# Side-chain swaps in an antibody Fv against a MafI family immunity protein

The target is a MafI family immunity protein from Demequina activiva.

Target sequence: MMATPDFEEIRGRVRGLLIALGPILSSDEAGEVDELLEHAELGEGLRTLAWLIVEEEKVVAPADIREIESLAVRMGIVDELPPGLSQYGVDDG

Starting Fv, numbered sequentially along each chain: VH: QVQLQESGPGLVKPSQTLSLTCTVSAYSSSSIYQWNWIRQHPGKGLEWIGYITSSGRTHYNPSLKSRVTISRDTSKNQFSLKLSSVTAADTAVYYCARHDIASGSMSWGQGTTLTVSS VL: DIQMTQSPSSLSASVGDRVTITCRASQNVKKRLAWYQQKPGKVPKPLIYSASNLDSGVPSRFSGSGSGTDFTLTISSLQPEDVATYFCHQYWSRLRTFGAGTKLELK

Computed backbone of the complex, before any changes:
């Protein structure tokens, strides 16, 4: 698939999230999101990542929550994010 | 194309524990799947019972939470429902279902009738 | 607990009619709303997910609209095989809840 510059920027930012979340994602979880990004399903990838955080009760940095929310705004999928996502943005102290 | 099949006793006496099993073809431990139990009382609508995630986390309907256990056996591609202290009010068709959080789609089993009778 | 109120509870319509069924959520469920068709003795069949997306193999005469609290399922031209009970389902919260259903019959 031929990607636009905007598409590649968004894909790169979601991959940056995967790297930042590496300590709390399993290799299977990270691989599932990466596979969606490889197949140009960026909205599905971001949505899947956000739902994994909530469903598996992952504790993440508040900056990572803000990046997810910022990408969702840019992609027009804010309404697809899980309820209570911001509760999982907890400072490490 | 996932296929889900419920199995269980069909008839249970009051105060006993209902035990149902869902056998899943093409089972996937993918973290995007939620493995649900849903029931439908005679002539009525659908009631969500709960689900278990691929990592084993469970979430239950608060109205049933004290009586419900959902578990999984990944070596047999199965997940199960136990509902304790059943009464006639638990008579229903019980469905298992896989919910895909990425697409939002739901794959349903065929349903199994459970009757609670003395 | 998010209550789902469907209306009407039943309706009769003729082949070729445009049919509209509504579902109202007691709280904002964004677009995490699905529609199912259930015929007597059968398992619910998925029709719509994410408020407006047709499930695989669903005829194009079915459409969904809405977001937030007010949702509509439309059948643009009723066919005899569309006689069924229709349910809405919210999956915004972990506590999944369903509408009580709308029974659709032919005149």
């Amino acid at each position: 698939m031929m990607a636009t510059p905007d598409f590649e920027e968004i894909r790169g930012r979601v991959r940056g999230l995967l790297i930042a979340l590496g300590p709390i994602l399993s290799s299977d979880e990270a691989g599932e999101v990466d596979e969606l990004l490889e197949h140009a399903e960026l909205g599905e990838g971001l949505r899947t990542l956000a739902w994994l955080i909530v469903e598996e009760e992952k504790v993440v940095a508040p900056a990572d929550i803000r990046e997810i929310e910022s990408l969702a705004v840019r992609m027009g999928i804010v309404d697809e994010l899980p309820p209570g996502l911001s509760q999982y943005g907890v400072d490490d102290g | 194309q996932v296929q889900l099949q419920e199995s269980g006793p069909g008839l249970v006496k009051p105060s006993q524990t209902l035990s149902l099993t869902c056998t899943v073809s093409a089972y996937s431990s993918s973290s995007i799947y939620q493995w649900n139990w849903i029931r439908q009382h005679p002539g009525k609508g659908l009631e969500w019972i709960g689900y278990i995630t691929s990592s084993g986390r469970t979430h239950y309907n608060p109205s049933l939470k004290s009586r419900v256990t959902i578990s999984r056996d990944t070596s047999k591609n199965q997940f199960s429902l136990k509902l304790s202290s059943v009464t006639a009010a638990d008579t229903a068709v019980y469905y298992c279902a896989r919910h895909d959080i990425a697409s939002g789609s739901m794959s349903w089993g065929q349903g199994t009738t459970l009757t609670v009778s003395s | 607990d998010i209550q789902m109120t469907q209306s009407p509870s039943s309706l009769s319509a003729s082949v070729g009619d445009r049919v509209t069924i509504t579902c109202r959520a007691s709280q904002n469920v964004k677009k995490r709303l699905a529609w199912y068709q259930q015929k007597p003795g059968k398992v619910p069949k998925p029709l719509i997910y994410s408020a407006s997306n047709l499930d695989s193999g669903v005829p194009s005469r079915f459409s969904g609209s809405g977001s937030g609290t007010d949702f509509t399922l439309t059948i643009s031209s009723l066919q005899p095989e569309d006689v069924a009970t229709y349910f809405c389902h919210q999956y915004w919260s972990r506590l999944r809840t369903f509408g009580a259903g709308t029974k659709l019959e032919l005149k």

All structures and binding changes described here are computational predictions rather than experimental observations.

## Round 1: light-chain R32N+W92Y

Swapping light-chain Arg32 in CDR-L1 for asparagine and Trp92 in CDR-L3 for tyrosine is predicted to diminish binding greatly. In the starting design, Arg32 rests against target Trp51, close to the like charge of target Arg47, while Trp92 covers target Leu81, Pro82 and Pro83. Both replacements offer less surface for these contacts, but the variant cannot be placed reliably, and neither swap can be blamed alone. The starting design remains the parent sequence, on which the next swaps are made and judged.

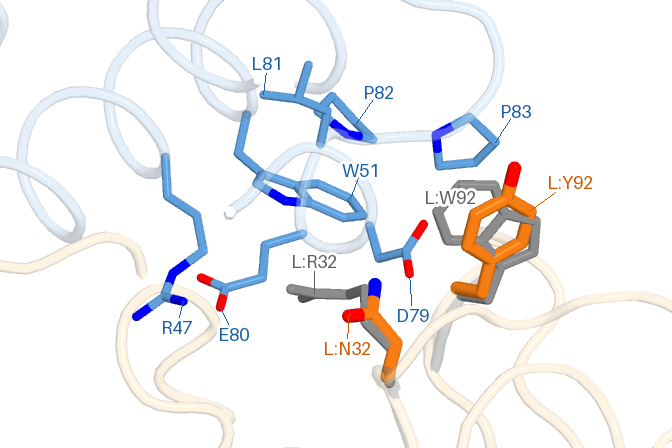
Light-chain R32N+W92Y is overlaid on the parent pose near target Arg47, Trp51 and Leu81 to Pro83, with old side chains gray, new ones orange and target residues blue. In every panel, a dashed line is a polar contact in that particular model; the text counts only contacts that most of the models share.

## Round 2: heavy-chain S55T + light-chain W92Y

Heavy-chain S55T in CDR-H2, together with light-chain W92Y, gives a predicted loss. Heavy-chain Ser55 hydrogen-bonds to target Glu56. Threonine keeps the hydroxyl but adds a methyl branch, while tyrosine shrinks the ring facing the target's prolines. Without a dependable pose, the cost cannot be assigned to either, and both are dropped.

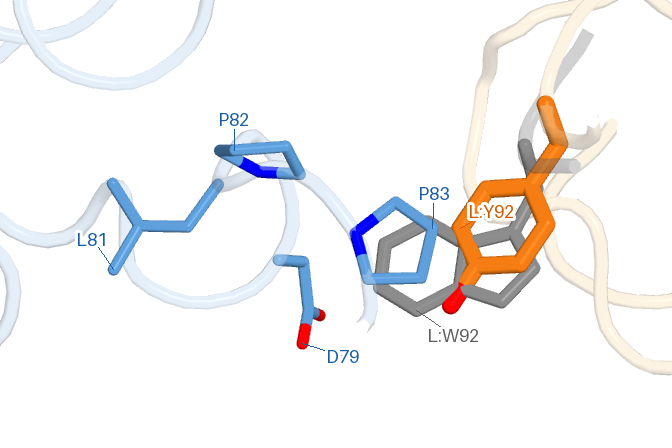
Light-chain W92Y is shown with target Asp79, Leu81, Pro82 and Pro83.

## Round 3: light-chain R32D+W92Y

A large predicted loss follows light-chain R32D+W92Y. Aspartate could in principle attract target Arg47, which arginine would repel. However, a short, charged side chain is probably a poor partner for the ring of target Trp51. No trustworthy pose is available to check this inference, and the parent sequence stays.

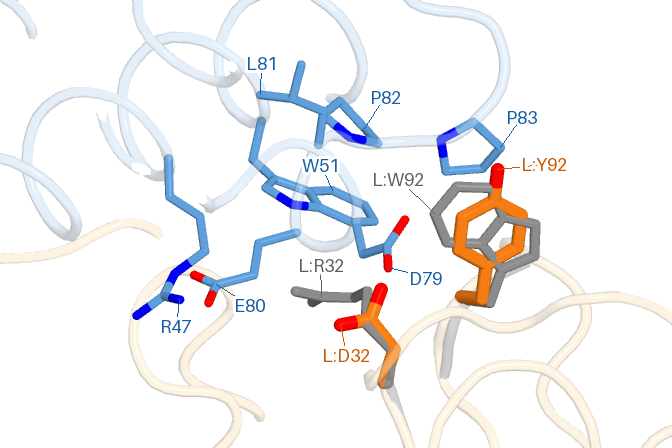
Light-chain R32D+W92Y is superimposed on the parent pose beside target Arg47, Trp51 and Asp79 to Pro83.

## Round 4: light-chain R32L

On its own, light-chain R32L is predicted to diminish binding sharply. Leucine removes the positive charge near target Arg47 and seems chemically suited to target Trp51, yet the variant finds no well-defined placement. The contacts do not explain this loss, and the swap is not kept.

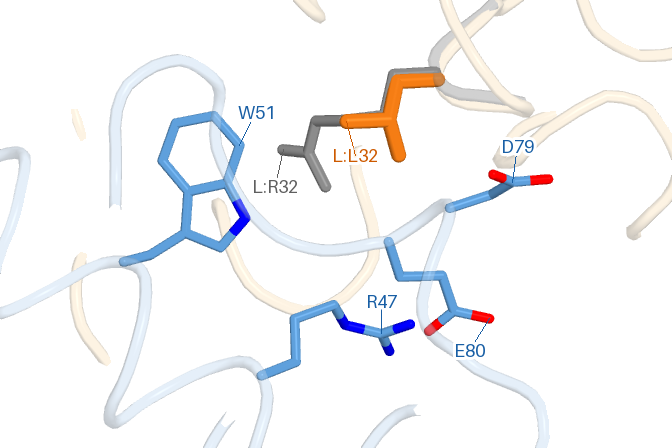
Light-chain R32L is laid onto the parent pose with target Arg47, Trp51, Asp79 and Glu80.

## Round 5: light-chain R94N

The CDR-L3 swap R94N brings a large predicted loss. Light-chain Arg94 donates a hydrogen bond to the backbone of target Val54 and forms a salt bridge with target Glu55. Asparagine has neither the reach nor the charge of arginine, a plausible cause, although its own contacts are uncertain. Arg94 stays.

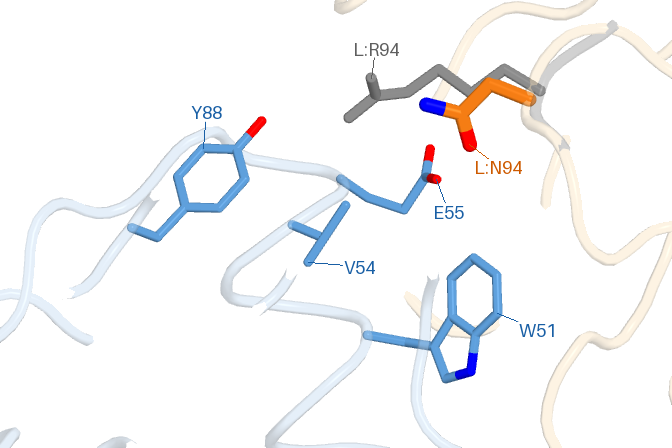
Light-chain R94N is overlaid on the parent pose near target Trp51, Val54, Glu55 and Tyr88.

## Round 6: heavy-chain S55G

Heavy-chain S55G is predicted to boost binding. The serine hydroxyl disappears, but glycine maintains a hydrogen bond to target Glu56 through its backbone. Its conformational freedom may let the loop fit the carboxylate more comfortably than serine or threonine allows. Elsewhere, light-chain Arg32 no longer sits close to target Arg47. The S55G variant becomes the parent sequence.

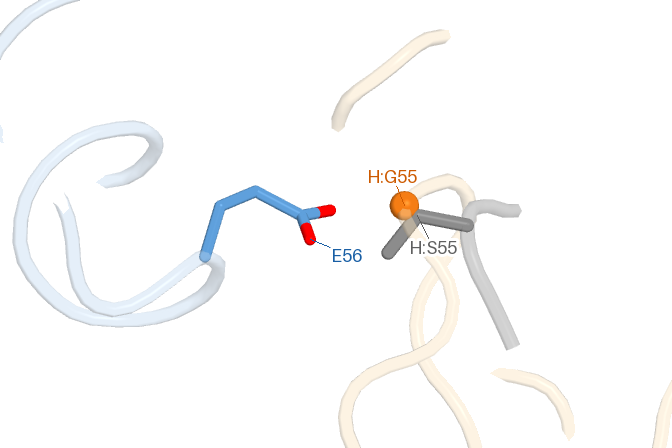
Heavy-chain S55G is shown beside target Glu56.

## Round 7: heavy-chain I32Q + light-chain W92D

Combining heavy-chain I32Q in CDR-H1 with light-chain W92D produces a large predicted loss. Heavy-chain Ile32 only grazes target Glu32, Thr48 and Leu52, and light-chain Trp92 now leans on target Pro83. Both swaps trade nonpolar surface for polar groups, and aspartate adds negative charge facing an acidic target. Either could be costly, but the variant's pose is unresolved. Neither is retained.

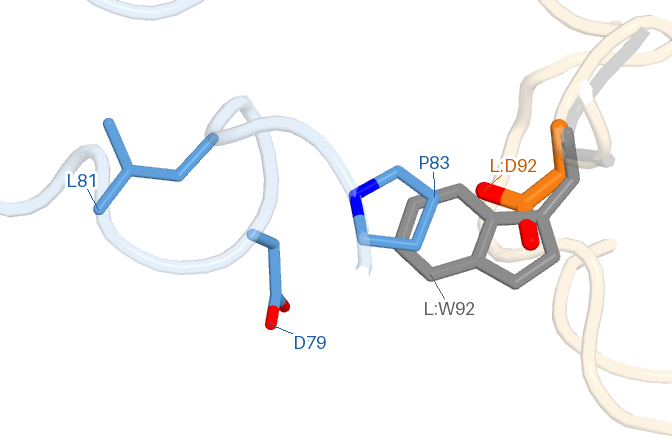
Light-chain W92D is laid onto the parent pose near target Asp79, Leu81 and Pro83.

## Round 8: light-chain R32L

Light-chain R32L, now made in the presence of heavy-chain Gly55, is again predicted to diminish binding greatly. In this parent sequence, Arg32 lies against target Trp51 without approaching target Arg47, so there is presumably little repulsion to relieve. The leucine variant yields no reliable structure to explain the loss and is set aside.

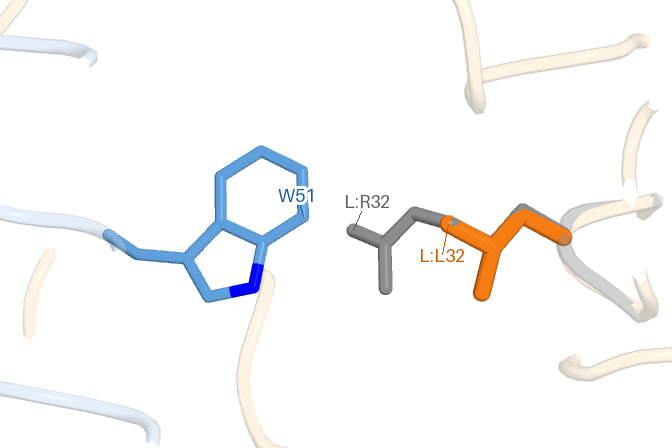
Light-chain R32L is superimposed on the parent pose next to target Trp51.

## Round 9: light-chain W92Y

Light-chain W92Y alone leaves predicted binding essentially unchanged. Tyrosine sits against target Pro83 just as tryptophan does. Aromatic faces pair well with proline rings, and either side chain appears sufficient here. This hints that the accompanying swaps drive the losses in rounds 1 to 3, although those variants lack heavy-chain Gly55. The parent sequence keeps Trp92.

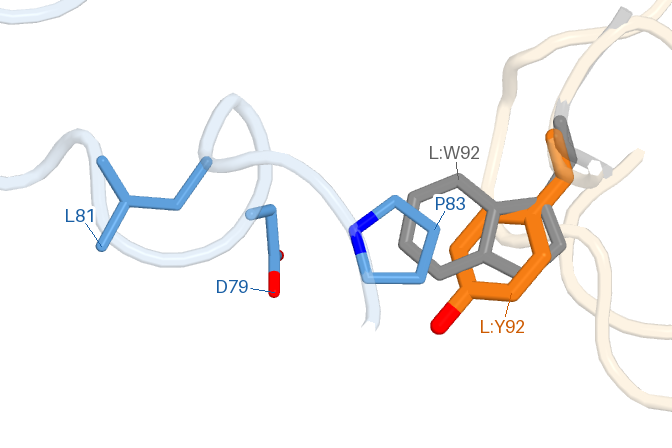
Light-chain W92Y is shown with target Asp79, Leu81 and Pro83.

## Round 10: light-chain W92F+R94W

For light-chain W92F+R94W, the predicted loss is large. In the parent sequence, Trp92 contacts target Pro83, and Arg94 hydrogen-bonds to target Tyr88 and the Val54 backbone. Phenylalanine preserves an aromatic ring, whereas tryptophan cannot mimic arginine's flexible, charged tip. R94W is thus the likelier cause, but it is not tested alone and the pose is uncertain. Both swaps are discarded.

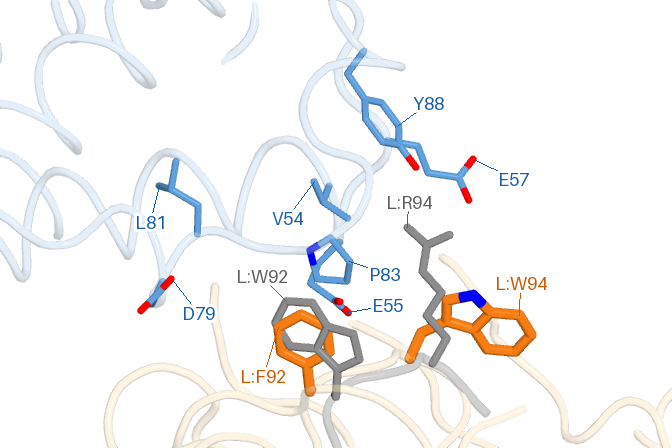
Light-chain W92F+R94W is shown among target residues including Val54, Glu55, Pro83 and Tyr88.

## Round 11: light-chain R32L+W92Y

Together, light-chain R32L+W92Y are predicted to boost binding. Leu32 keeps arginine's contact with target Trp51 and also meets target Glu80, while Tyr92 takes over the contact with target Pro83.

The effects spread across the interface. Heavy-chain Arg57 gains a salt bridge to target Glu56, and the backbone of heavy-chain Ala102 gains a hydrogen bond to target Arg47. Against this, heavy-chain Asp100 approaches the like-charged target Glu44, light-chain Lys30 loses its salt bridge to target Asp79, and light-chain Arg94 loses its bond to target Tyr88.

On the same parent sequence, R32L alone gives a large predicted loss and W92Y alone is neutral, so the gain belongs to the combination. Perhaps the smaller ring gives leucine room to settle against the target. Both swaps enter the parent sequence.

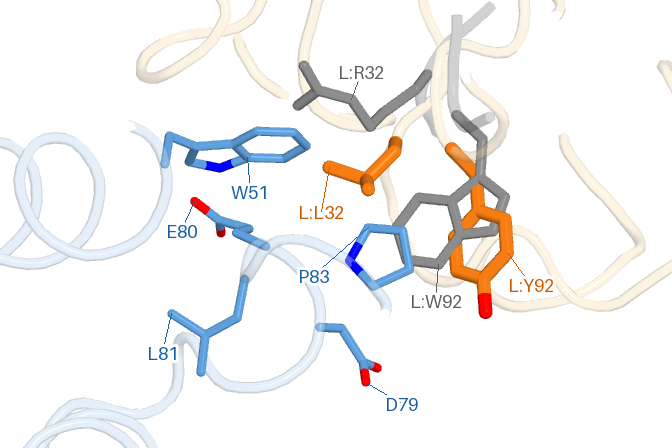
Light-chain R32L+W92Y is shown with target Trp51, Asp79, Glu80, Leu81 and Pro83.

## Round 12: light-chain K31S

Light-chain K31S in CDR-L1 is predicted to diminish binding substantially. Lys31 lies along target Asp79, and their backbones share a hydrogen bond, whereas Ser31 makes no lasting contact. The salt bridge from heavy-chain Arg57 to target Glu56 also disappears, as does the packing of heavy-chain Ala102 against target Arg47. Lysine's length and charge may hold the loop where its backbone can bond, and Lys31 is retained.

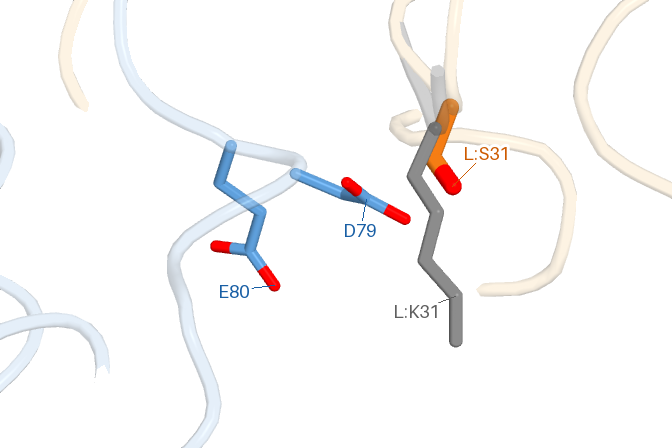
Light-chain K31S is shown beside target Asp79 and Glu80.

## Round 13: heavy-chain S31A+H59Y

Heavy-chain S31A+H59Y, in CDR-H1 and CDR-H2 respectively, results in a large predicted loss. Ser31 touches target Glu29 and hydrogen-bonds to target Glu32 through both side chain and backbone, and Ala31 sustains none of this. Tyr59 bonds to target Glu56, where His59 has no steady partner. The pose shifts, however, and heavy-chain Arg57 loses its bond to the backbone of that glutamate. This round cannot separate the swaps, and neither is carried forward.

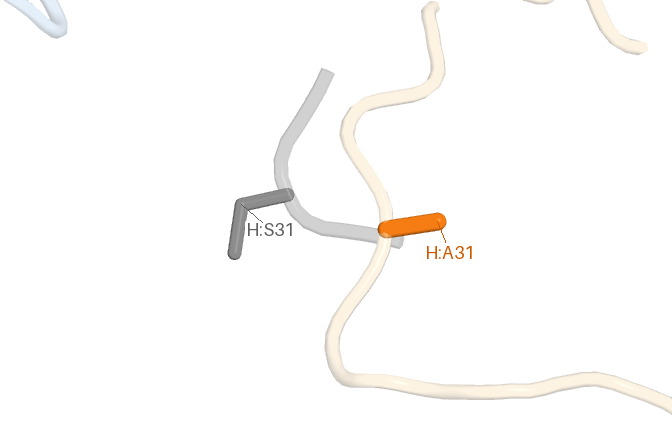
Heavy-chain S31A is shown with the parent binder laid onto the new pose and no target residue near enough to draw.

## Round 14: heavy-chain H59Y

Heavy-chain H59Y by itself also gives a large predicted loss. Unlike histidine, tyrosine presses against target Glu56 and hydrogen-bonds to it. But the binder shifts, breaking the hydrogen bonds from heavy-chain Ser31 to target Glu32 and from light-chain framework Ser67 to target Asp79. Accommodating the larger ring apparently costs more than its new contacts repay, so His59 stays.

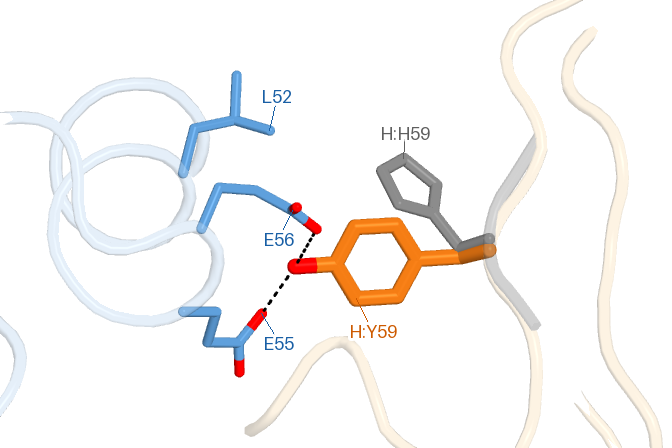
Heavy-chain H59Y is shown near target Leu52, Glu55 and Glu56, with the parent binder laid onto the new pose.

## Round 15: heavy-chain S31A

The single heavy-chain swap S31A is predicted to diminish binding greatly. Alanine lacks the hydroxyl that bonds to target Glu32, and the variant has no dependable pose, suggesting that this small group helps anchor CDR-H1. Each swap from round 13 is therefore unfavorable alone. The parent sequence is unchanged.

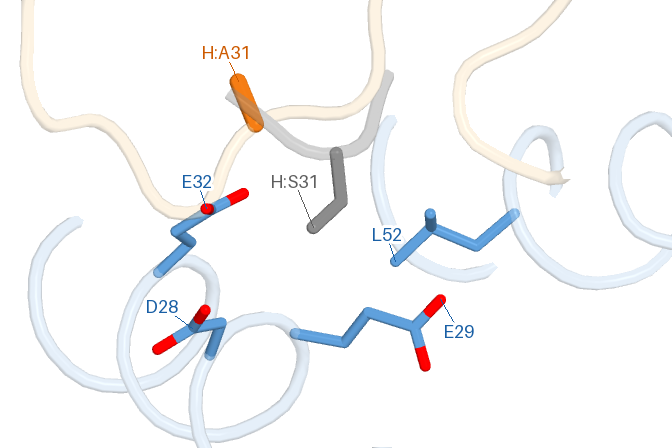
Heavy-chain S31A is overlaid on the parent pose near target Asp28, Glu29, Glu32 and Leu52.

## Round 16: heavy-chain S103Y

Heavy-chain S103Y in CDR-H3 yields a predicted gain. Serine only brushes target Glu44, whereas tyrosine lies against it and hydrogen-bonds to Glu41 in a target loop. The longer side chain seems to span a gap that serine cannot. In addition, light-chain Leu32 reaches target Pro83, light-chain Ser50 bonds to target Glu80, and heavy-chain Asp100 is no longer close to the like charge of target Glu44. The swap is kept.

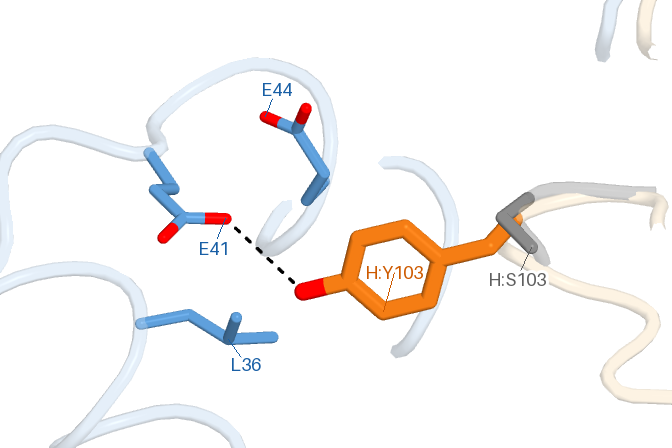
Heavy-chain S103Y is shown with target Leu36, Glu41 and Glu44.

## Heavy-chain S55G+S103Y with light-chain R32L+W92Y

The best design overall carries these four swaps. It shows a large predicted gain over the starting Fv, and its interface is modelled with confidence.

Final sequence: VH: QVQLQESGPGLVKPSQTLSLTCTVSAYSSSSIYQWNWIRQHPGKGLEWIGYITSGGRTHYNPSLKSRVTISRDTSKNQFSLKLSSVTAADTAVYYCARHDIAYGSMSWGQGTTLTVSS VL: DIQMTQSPSSLSASVGDRVTITCRASQNVKKLLAWYQQKPGKVPKPLIYSASNLDSGVPSRFSGSGSGTDFTLTISSLQPEDVATYFCHQYYSRLRTFGAGTKLELK

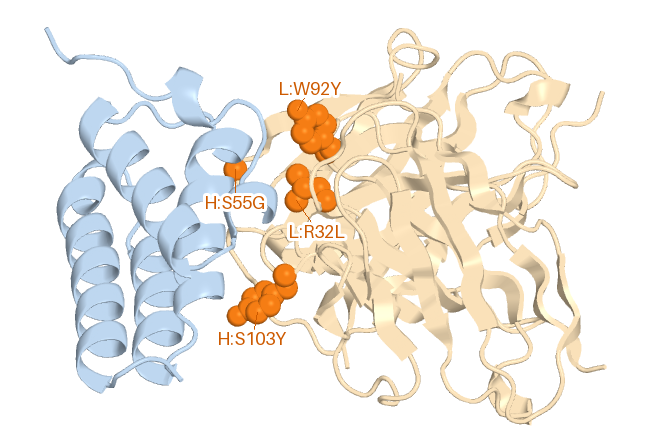
The whole final complex is shown with the target pale blue, the binder pale orange and the side chains that differ from the start as orange spheres.

## What the predictions favor against this target

The site is largely acidic, and the predictions favor hydrogen-bond donors and positive side chains facing it. On the heavy chain, Ser30 and Ser31 offer hydroxyls to target Glu32, while Gln34 and Tyr51 bond to target Glu55. Heavy-chain Thr53, the Gly55 backbone and Arg57 converge on target Glu56, and heavy-chain Tyr103 has the length to reach target Glu41. On the light chain, long basic residues are preferred: Lys31 at target Asp79, and Arg94 at target Val54 and Glu55.

Target Trp51 and Pro83 call for nonpolar surface. Heavy-chain Ile32 and Ile101 meet the tryptophan, light-chain Tyr92 meets the proline, and light-chain Leu32 touches both. That leucine is favored with tyrosine at light-chain position 92, but not with tryptophan.

The predictions argue against removing the hydroxyl of heavy-chain Ser31, shortening light-chain Lys31 or Arg94, and placing tyrosine at heavy-chain position 59, where a new hydrogen bond comes with a displaced binder. Asparagine or aspartate at light-chain position 32, aspartate at light-chain position 92 and glutamine at heavy-chain position 32 also look unfavorable, although that evidence comes only from paired swaps.